Side-chain replacements in an antibody against a DUF2188 protein

The target is a DUF2188 domain-containing protein from Bradyrhizobium, or possibly one domain of it. Its sequence is: MMQQYRAYLVGENGVFRSAEAFEAPSDSSALAFAKQFTRLGKVEVWQLGRKVAVLESEQSRPPEPSRPTLTRQ

The site takes in a helix, the neighboring strands and loops, and the C-terminal tail. The binder is an antibody Fv that starts as: VH: EVQLVQSGAEVKKPGSSVKVSCKASGGTFRDSRISWVRQAPGQGLEWMGVIVVIYGAKDYAQKFQGRVTITADESTSTAYMELSSLRSEDTAVYYCARGDYDDYDLIFLYWGQGTLVTVSS VL: NFMLTQPHSVSESPGKTVTISCTRSSGSITDRAVQWYQQRPGSAPTTVIYRNNERLSGVPDRFSGSIDSSSNSASLTISGLKTEDEADYYCQSGEFFKSYAVFGGGTKLTVL

Backbone model:
Amino acid sequence: MMQQYRAYLVGENGVFRSAEAFEAPSDSSALAFAKQFTRLGKVEVWQLGRKVAVLESEQSRPPEPSRPTLTRQ
Amino acid sequence: EVQLVQSGAEVKKPGSSVKVSCKASGGTFRDSRISWVRQAPGQGLEWMGVIVVIYGAKDYAQKFQGRVTITADESTSTAYMELSSLRSEDTAVYYCARGDYDDYDLIFLYWGQGTLVTVSS
Amino acid sequence: NFMLTQPHSVSESPGKTVTISCTRSSGSITDRAVQWYQQRPGSAPTTVIYRNNERLSGVPDRFSGSIDSSSNSASLTISGLKTEDEADYYCQSGEFFKSYAVFGGGTKLTVL
Repeated sequence: MMQQYRAYLVGENGVFRSAEAFEAPSDSSALAFAKQFTRLGKVEVWQLGRKVAVLESEQSRPPEPSRPTLTRQ
Repeated sequence: EVQLVQSGAEVKKPGSSVKVSCKASGGTFRDSRISWVRQAPGQGLEWMGVIVVIYGAKDYAQKFQGRVTITADESTSTAYMELSSLRSEDTAVYYCARGDYDDYDLIFLYWGQGTLVTVSS
Repeated sequence: NFMLTQPHSVSESPGKTVTISCTRSSGSITDRAVQWYQQRPGSAPTTVIYRNNERLSGVPDRFSGSIDSSSNSASLTISGLKTEDEADYYCQSGEFFKSYAVFGGGTKLTVL
């Protein structure tokens, strides 16, 4: 069952700078999807009035492995 | 070799719905980020929405919110786009396009052949 | 939201060089990677350039991509122009805090 979530980009003063509404079947799927937004800073994921999690900025995590070169088919 | 094969052309009346399929072969469908992109006659490309198959997570362009539903069926390696409340301006070629689930650069590496949907009275 | 503005059409003779621009209306062109797609008449788009300046395997090295921060734009450059290069070309990027793509309006390249 799909559920509605919002990802918020958190600014320096704790004020939400941007938001993106999206759908996911679970909290774990929502957090995995919202990880892409952490390139821009700290992200809070919410469902209505419930704070699901705070995702730390990508720069505060270990570097990800290099992406493979894309191949035209 | 990854291929995306879409369902055939459709002629629809205003107010009805259309559901276009996009069957993937080759690669691992679960690892797909499948977007739907349309192109009205003589016009450019317009992104409609995405499903990230492994997560089941979806996002839609605001213009289509409430009218579009994107789904995926892992057992058949098929993505679907359903557009409701059709109008004449929805006449377009509809493409599915595949990126990888972890590619945040939003790259569309593989494209379906396109499905013409004509909405006429 | 932002727009990516491309010239409606460009033309040039075989053997010459053409540059197609892609100007971002707000926010920085460097916020998200820029891709370029080629679409021949009656066909689906195909990827030519990804991540600003990377060619897909099999794309001729006469195709190149670049970014100019000062003009807030990306460019696709095609040198040694051939008649088979005649197509529509689209740039594509994304919103700063979004999961979806934004396309430029497209440029029709005519090879005279």

Residues are numbered sequentially along each chain, not by an antibody convention. On the target, the helical part of the site runs from Ser29 to Leu40, the strands supply Ala7, Leu9 and Ser18 to Ala24, and the tail supplies Arg67 to Gln73. Every structure and binding change here is computed, with nothing measured in a lab. Each variant is made from the running best and compared with it.

1. Can the variant with heavy-chain p.Asp102Glu and p.Tyr104Pro out-bind the starting design? No, it is predicted to fall short. In CDR-H3, the Asp102 backbone hydrogen-bonds to target Arg67, and Tyr104 rests against target Gln36 and Arg39. The variant cannot be placed reliably. Proline removes the aromatic ring and may distort the loop, though either replacement could be responsible.

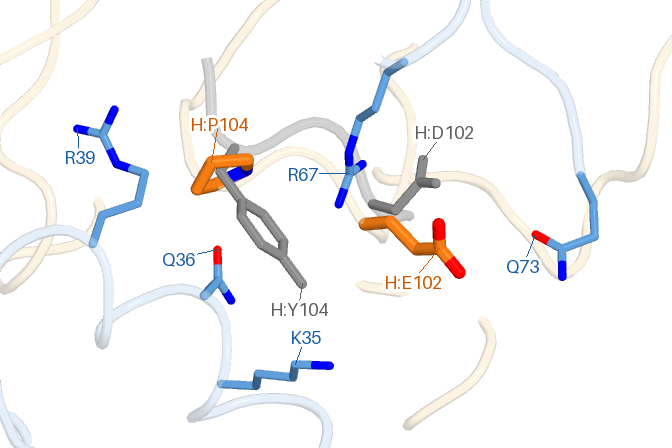
Heavy-chain p.Tyr104Pro and p.Asp102Glu, with old side chains gray, new ones orange, and target residues including Gln36, Arg39 and Arg67 blue. Throughout, dashed lines are the polar contacts of just the one model drawn; some don't hold up in repeat predictions, and the text doesn't count them.

2. If the binder carried heavy-chain p.Leu109Asp and light-chain p.Ala33Asp, would its binding get stronger? Yes, it is predicted to, and both are carried forward. Leu109 in CDR-H3 lies against target Leu70, whereas Asp109 only grazes target Arg72. Position 33 in CDR-L1 has no consistent contact before or after, and heavy-chain Asp103 loses its salt bridge to target Arg67. The contacts leave the gain unexplained, although added negative charge may suit the tail's arginines.

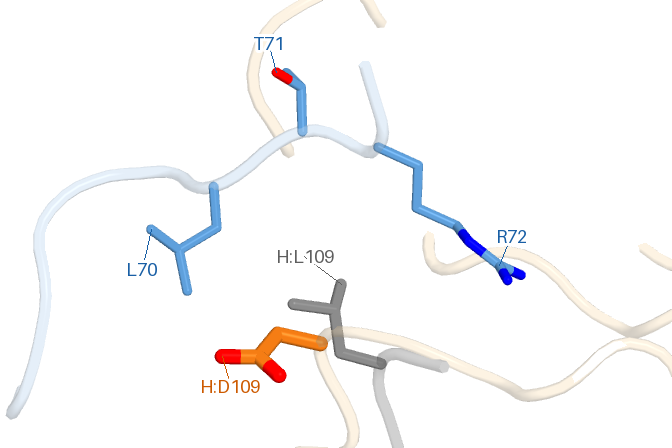
Heavy-chain p.Leu109Asp beside target Leu70, Thr71 and Arg72.

3. Is the variant with heavy-chain p.Gly56Glu and p.Ala57Val an improvement over the running best? Yes, a predicted improvement, and both are kept. In CDR-H2, Glu56 settles against target Met2 and Pro25, which glycine hardly reaches. Val57 keeps alanine's contact with target Phe33 and adds Phe22 and Ala24. Fuller packing probably helps, but the credit cannot be divided.

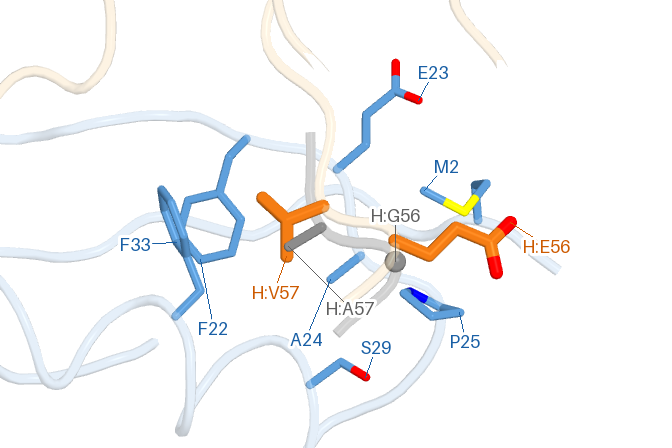
Heavy-chain p.Ala57Val and p.Gly56Glu among target Met2, Phe22, Ala24, Pro25 and Phe33.

4. Should light-chain p.Leu56Thr and p.Lys98Asn go into the affinity-maturation round? No; they seem to undermine predicted binding severely. Leu56 in CDR-L2 only brushes target Arg72, while Lys98 in CDR-L3 forms a salt bridge with target Glu20 and a hydrogen bond to the Ala19 backbone. No dependable complex emerges. Neutral asparagine cannot keep that salt bridge, which may contribute.

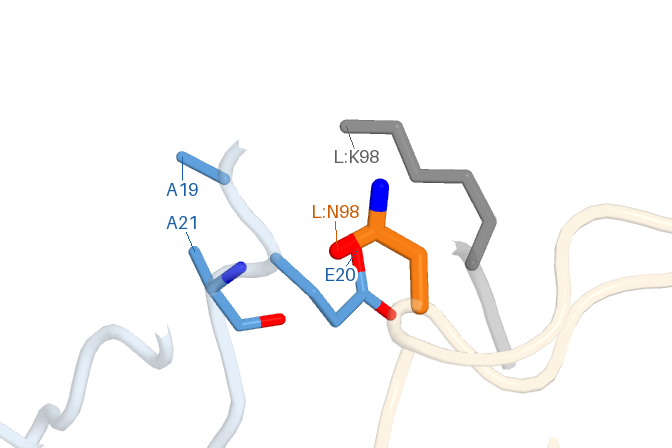
Light-chain p.Lys98Asn, overlaid on the earlier design's pose, near target Ala19, Glu20 and Ala21.

5. Is binding impaired by heavy-chain p.Val57Ala and p.Leu106Tyr? Not at all; predicted binding is enhanced, and this becomes the running best. Restoring Ala57 gives up target Phe22 and Ala24 but keeps Phe33, and heavy-chain Asp59 now meets Phe22. In CDR-H3, Tyr106 skims target Phe33 and Gln36, where leucine has no lasting contact. These shifts do not clearly explain the gain, but valine is evidently dispensable.

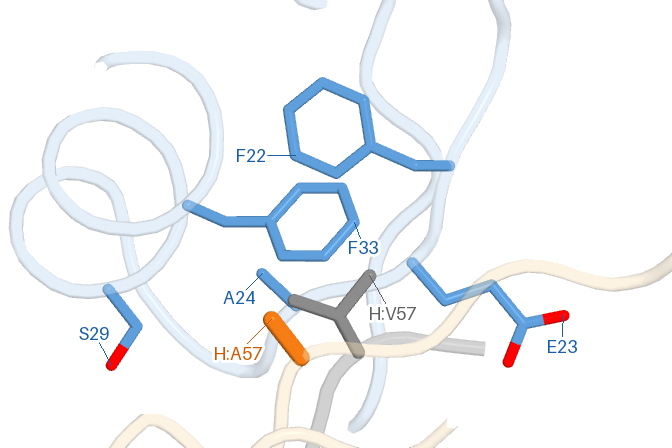
Heavy-chain p.Val57Ala facing target Phe22, Ala24 and Phe33.

6. Can the variant with heavy-chain p.Asp59His and p.Asp103Tyr out-bind the running best? No, it is predicted to fall far short. His59 in CDR-H2 removes a negative charge beside target Glu20 and hydrogen-bonds to the Ala21 backbone. Asp103, again paired with target Arg67 in the running best, becomes a tyrosine lying on target Pro68 and Leu70. Heavy-chain Asp105 also loses its salt bridge to target Arg39. The lost charge pairs may outweigh the new contacts.

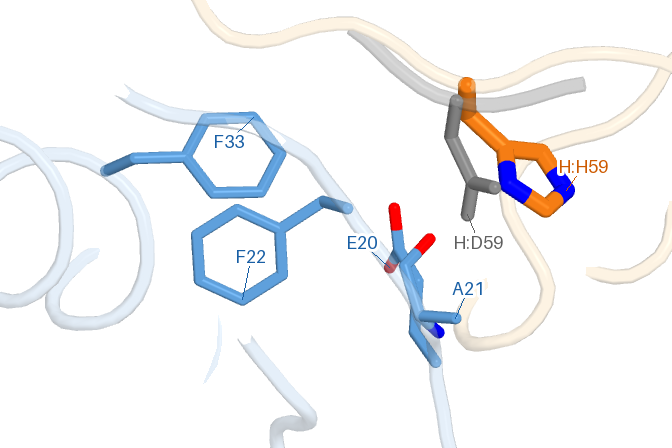
Heavy-chain p.Asp59His near target Glu20, Ala21 and Phe22.

7. If the binder carried heavy-chain p.Asp105Glu and p.Tyr110Phe, would its binding get stronger? No, it is predicted to weaken sharply instead. Asp105 in CDR-H3 bridges target Arg39 and Arg67, but Glu105 holds neither, and the binder shifts position. Tyr110 lightly touches target Thr71 to Gln73, and Phe110 only Thr71. Since glutamate keeps the charge, side-chain length may matter at 105.

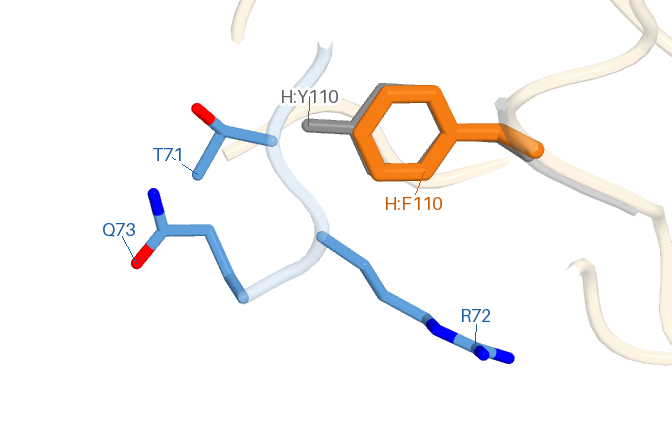
Heavy-chain p.Tyr110Phe beside target Thr71, Arg72 and Gln73.

8. Is the variant with heavy-chain p.Asp59Ser and p.Asp109Asn an improvement over the running best? No, predicted binding is on par, so neither is kept. Ser59 exchanges a like-charge approach to target Glu20 for hydrogen bonds to Glu20 and the Ala21 backbone. Asn109 sits more fully against target Leu70 than aspartate does. The new contacts bring no net gain, but neither negative charge appears essential.

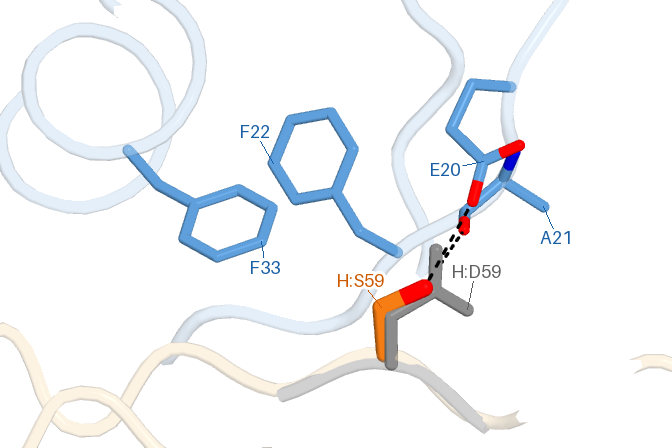
Heavy-chain p.Asp59Ser near target Glu20, Ala21 and Phe22.

9. Should heavy-chain p.Tyr106Trp and p.Asp109Leu go into the affinity-maturation round? No; they seem to undermine predicted binding badly. Tyr106 only skims target Phe33 and Gln36, Asp109 only grazes target Leu70, and the variant's placement is uncertain, so contacts explain little. Tryptophan may be too bulky, and restoring leucine undoes half of an earlier favorable pair.

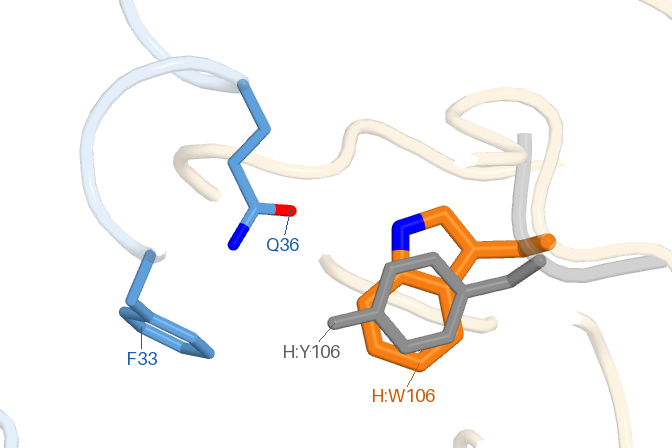
Heavy-chain p.Tyr106Trp, overlaid on the earlier design's pose, near target Phe33 and Gln36.

10. Is binding impaired by heavy-chain p.Ile107Tyr and light-chain p.Phe97Lys? Yes, predicted binding is greatly impaired. Ile107 in CDR-H3 contacts target Leu70. Phe97 in CDR-L3 nestles between strands and helix, against target Ala7, Leu9, Ser18 to Glu20, Phe37 and Leu40. The variant has no reliable bound structure. Lysine probably suits this largely nonpolar patch poorly, and tyrosine may crowd the tail.

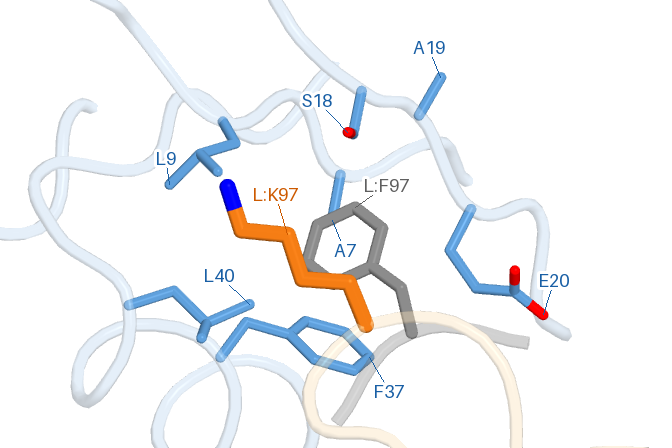
Light-chain p.Phe97Lys, overlaid on the earlier design's pose, among target Ala7, Leu9, Phe37 and Leu40.

11. Can the variant with heavy-chain p.Glu56Val and p.Ala57Val out-bind the running best? No, its computed binding falls far short. Val56 keeps glutamate's contacts with target Met2 and Pro25, and Val57 regains target Phe22 and Ala24, while heavy-chain Lys58 stops packing against target Glu23. The contacts hardly account for so large a drop. Val57 is tolerated alongside Glu56 in variant 3, so suspicion falls on losing glutamate, without proof.

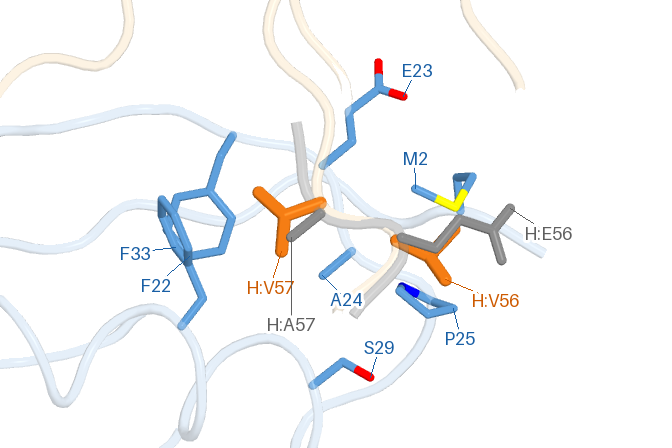
Heavy-chain p.Ala57Val and p.Glu56Val among target Met2, Phe22, Ala24, Pro25 and Phe33.

12. If the binder carried heavy-chain p.Asp109Lys and light-chain p.Tyr50Pro, would its binding get stronger? No, it is expected to weaken greatly. Framework Tyr50 both leans on target Leu70 and hydrogen-bonds to its backbone, while Asp109 just reaches that residue. The variant cannot be positioned with confidence. Proline would forfeit tyrosine's grip and might disturb the framework, and lysine could repel the tail's arginines.

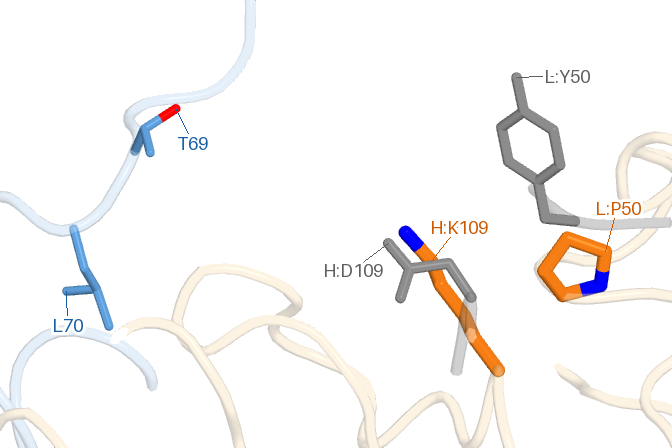
Light-chain p.Tyr50Pro and heavy-chain p.Asp109Lys beside target Thr69 and Leu70.

13. Is the variant with heavy-chain p.Ala57Val and light-chain p.Phe97His an improvement over the running best? No, it is predicted to be a long step backward. Ala57 touches target Phe33, and Phe97 covers the patch around target Leu9, Phe37 and Leu40. The new contacts are uncertain. Histidine keeps a ring but is smaller and more polar, plausibly a poorer match for that patch.

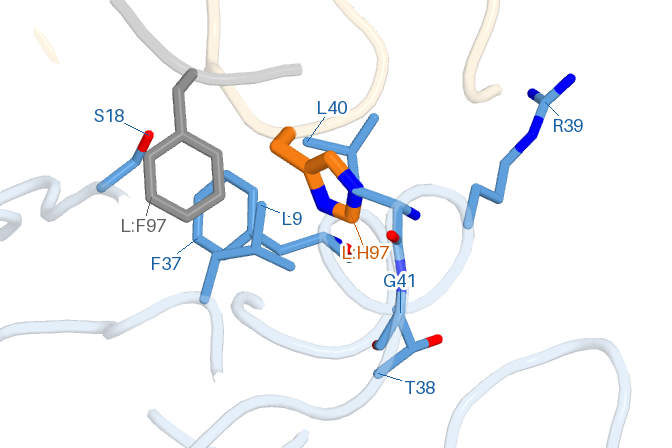
Light-chain p.Phe97His, overlaid on the earlier design's pose, near target Leu9, Phe37 and Leu40.

14. Should heavy-chain p.Tyr104Ser and light-chain p.Arg51Phe go into the affinity-maturation round? No; they seem to undermine modelled binding heavily. Tyr104 lies along target Lys35, Gln36 and Arg39. Arg51 in CDR-L2 rests against target Arg67 despite their like charges, and hydrogen-bonds to the Pro68 backbone. No trustworthy complex results. Losing the tyrosine ring or the hydrogen bond may cost more than relieving the repulsion gains.

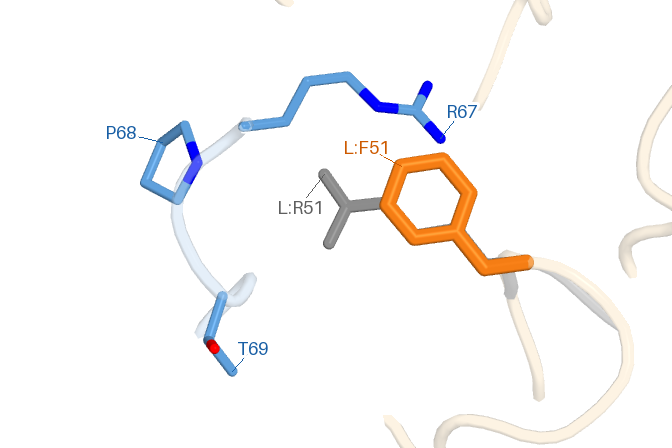
Light-chain p.Arg51Phe, overlaid on the earlier design's pose, beside target Arg67, Pro68 and Thr69.

15. Is binding impaired by heavy-chain p.Ala57Tyr and light-chain p.Leu56Ile? Yes, predicted binding is severely impaired. Ala57 sits against target Phe33, and Leu56 now lines target Leu70, Thr71 and Arg72. The variant's arrangement is unresolved. Tyrosine may overfill alanine's space, and isoleucine's different branching may fit the tail less well.

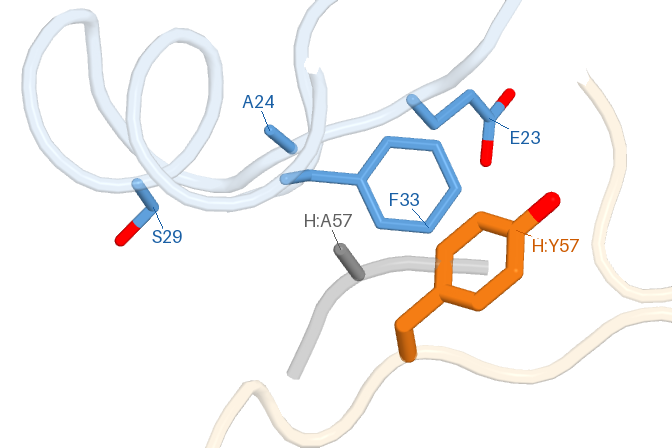
Heavy-chain p.Ala57Tyr near target Glu23, Ala24, Ser29 and Phe33.

16. Can the variant with light-chain p.Asp33Gly and p.Leu56Pro out-bind the running best? No, it is predicted to fall short by a wide margin. In the running best, Asp33 forms a salt bridge with target Arg67, which glycine loses. Pro56 retains leucine's contacts with target Leu70 to Arg72. The missing bridge is the more visible explanation, although proline could also strain CDR-L2.

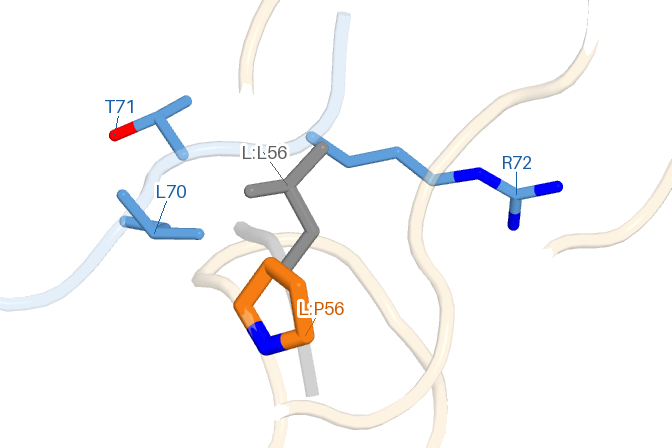
Light-chain p.Leu56Pro beside target Leu70, Thr71 and Arg72.

17. If the binder carried light-chain p.Leu56Phe and p.Phe97Tyr, would its binding get stronger? No, it is predicted to become much weaker. Both replacements enlarge a contact residue: Leu56 on the target's tail, and Phe97 against target Leu9, Phe37 and Leu40. With no reliable structure for the variant, one can only infer that the ring at 56 or the added hydroxyl at 97 fits poorly.

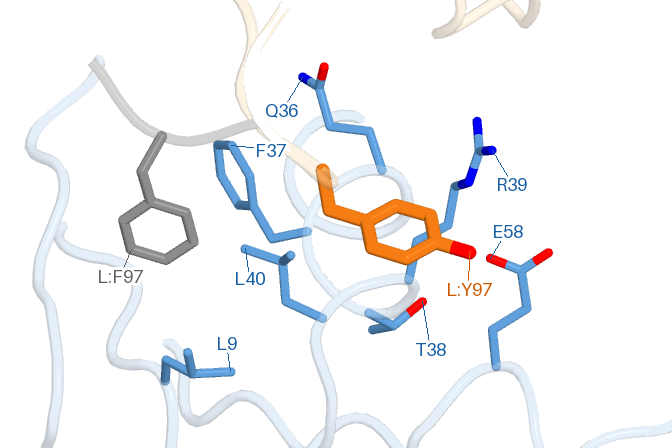
Light-chain p.Phe97Tyr, overlaid on the earlier design's pose, near target Leu9, Phe37 and Leu40.

18. Is the variant with heavy-chain p.Lys58Leu and p.Asp105Ser an improvement over the running best? No, it is a large step backward in predicted binding. Lys58 in CDR-H2 contacts target Met2 and Glu23, sharing a backbone-to-backbone hydrogen bond with the latter. Asp105 pairs with target Arg39 and Arg67. How the variant sits is unclear. Leucine could in principle keep the backbone bond, but serine cannot supply the salt bridges, a likely cost.

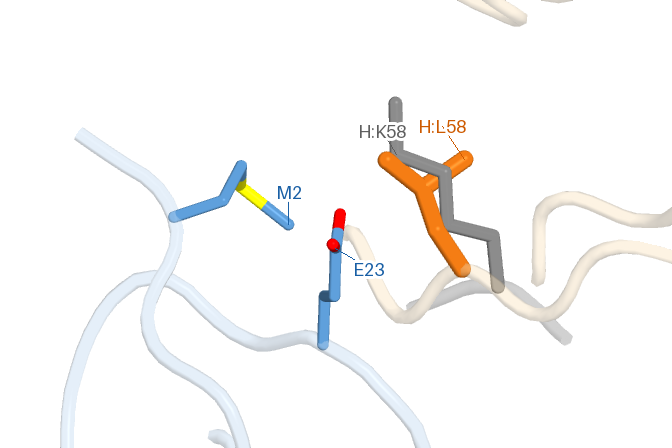
Heavy-chain p.Lys58Leu beside target Met2 and Glu23.

The overall best is variant 5, predicted to bind far better than the start. It carries heavy-chain p.Gly56Glu, p.Leu106Tyr and p.Leu109Asp with light-chain p.Ala33Asp: VH: EVQLVQSGAEVKKPGSSVKVSCKASGGTFRDSRISWVRQAPGQGLEWMGVIVVIYEAKDYAQKFQGRVTITADESTSTAYMELSSLRSEDTAVYYCARGDYDDYDYIFDYWGQGTLVTVSS VL: NFMLTQPHSVSESPGKTVTISCTRSSGSITDRDVQWYQQRPGSAPTTVIYRNNERLSGVPDRFSGSIDSSSNSASLTISGLKTEDEADYYCQSGEFFKSYAVFGGGTKLTVL

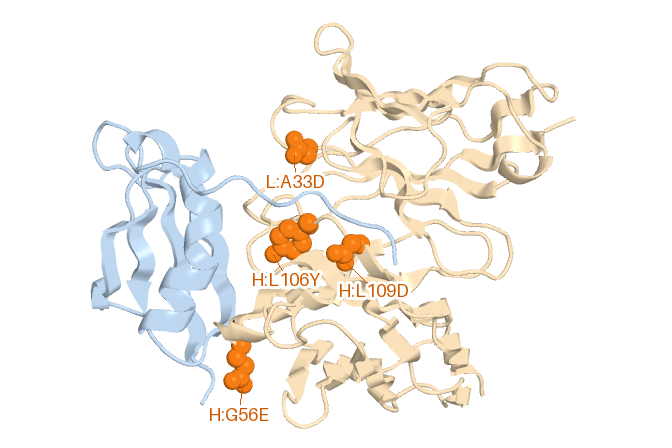
The whole final complex, with the target pale blue, the binder pale orange, and side chains that differ from the start as orange spheres.

Because replacements come in pairs, preferences at single positions are inferences. The predictions favor aspartates around target Arg67, at heavy-chain 103 and 105 and light-chain 33, with Asp105 also reaching target Arg39. They favor a nonpolar ring, light-chain Phe97, between the strands and helix, and aromatic heavy-chain Tyr104 along the helix. Heavy-chain Glu56, a small residue at 57 and Lys58 suit the surface around target Met2, Glu23 and Phe33. The tail is held by aliphatic heavy-chain Ile107 and light-chain Leu56, with hydrogen bonds from light-chain Tyr50 and Arg51. Heavy-chain 59 and 109 accept small, neutral polar side chains.

The predictions disfavor removing or lengthening the aspartates that pair with arginines, adding polarity at light-chain 97, replacing light-chain Leu56, and putting proline at contact positions.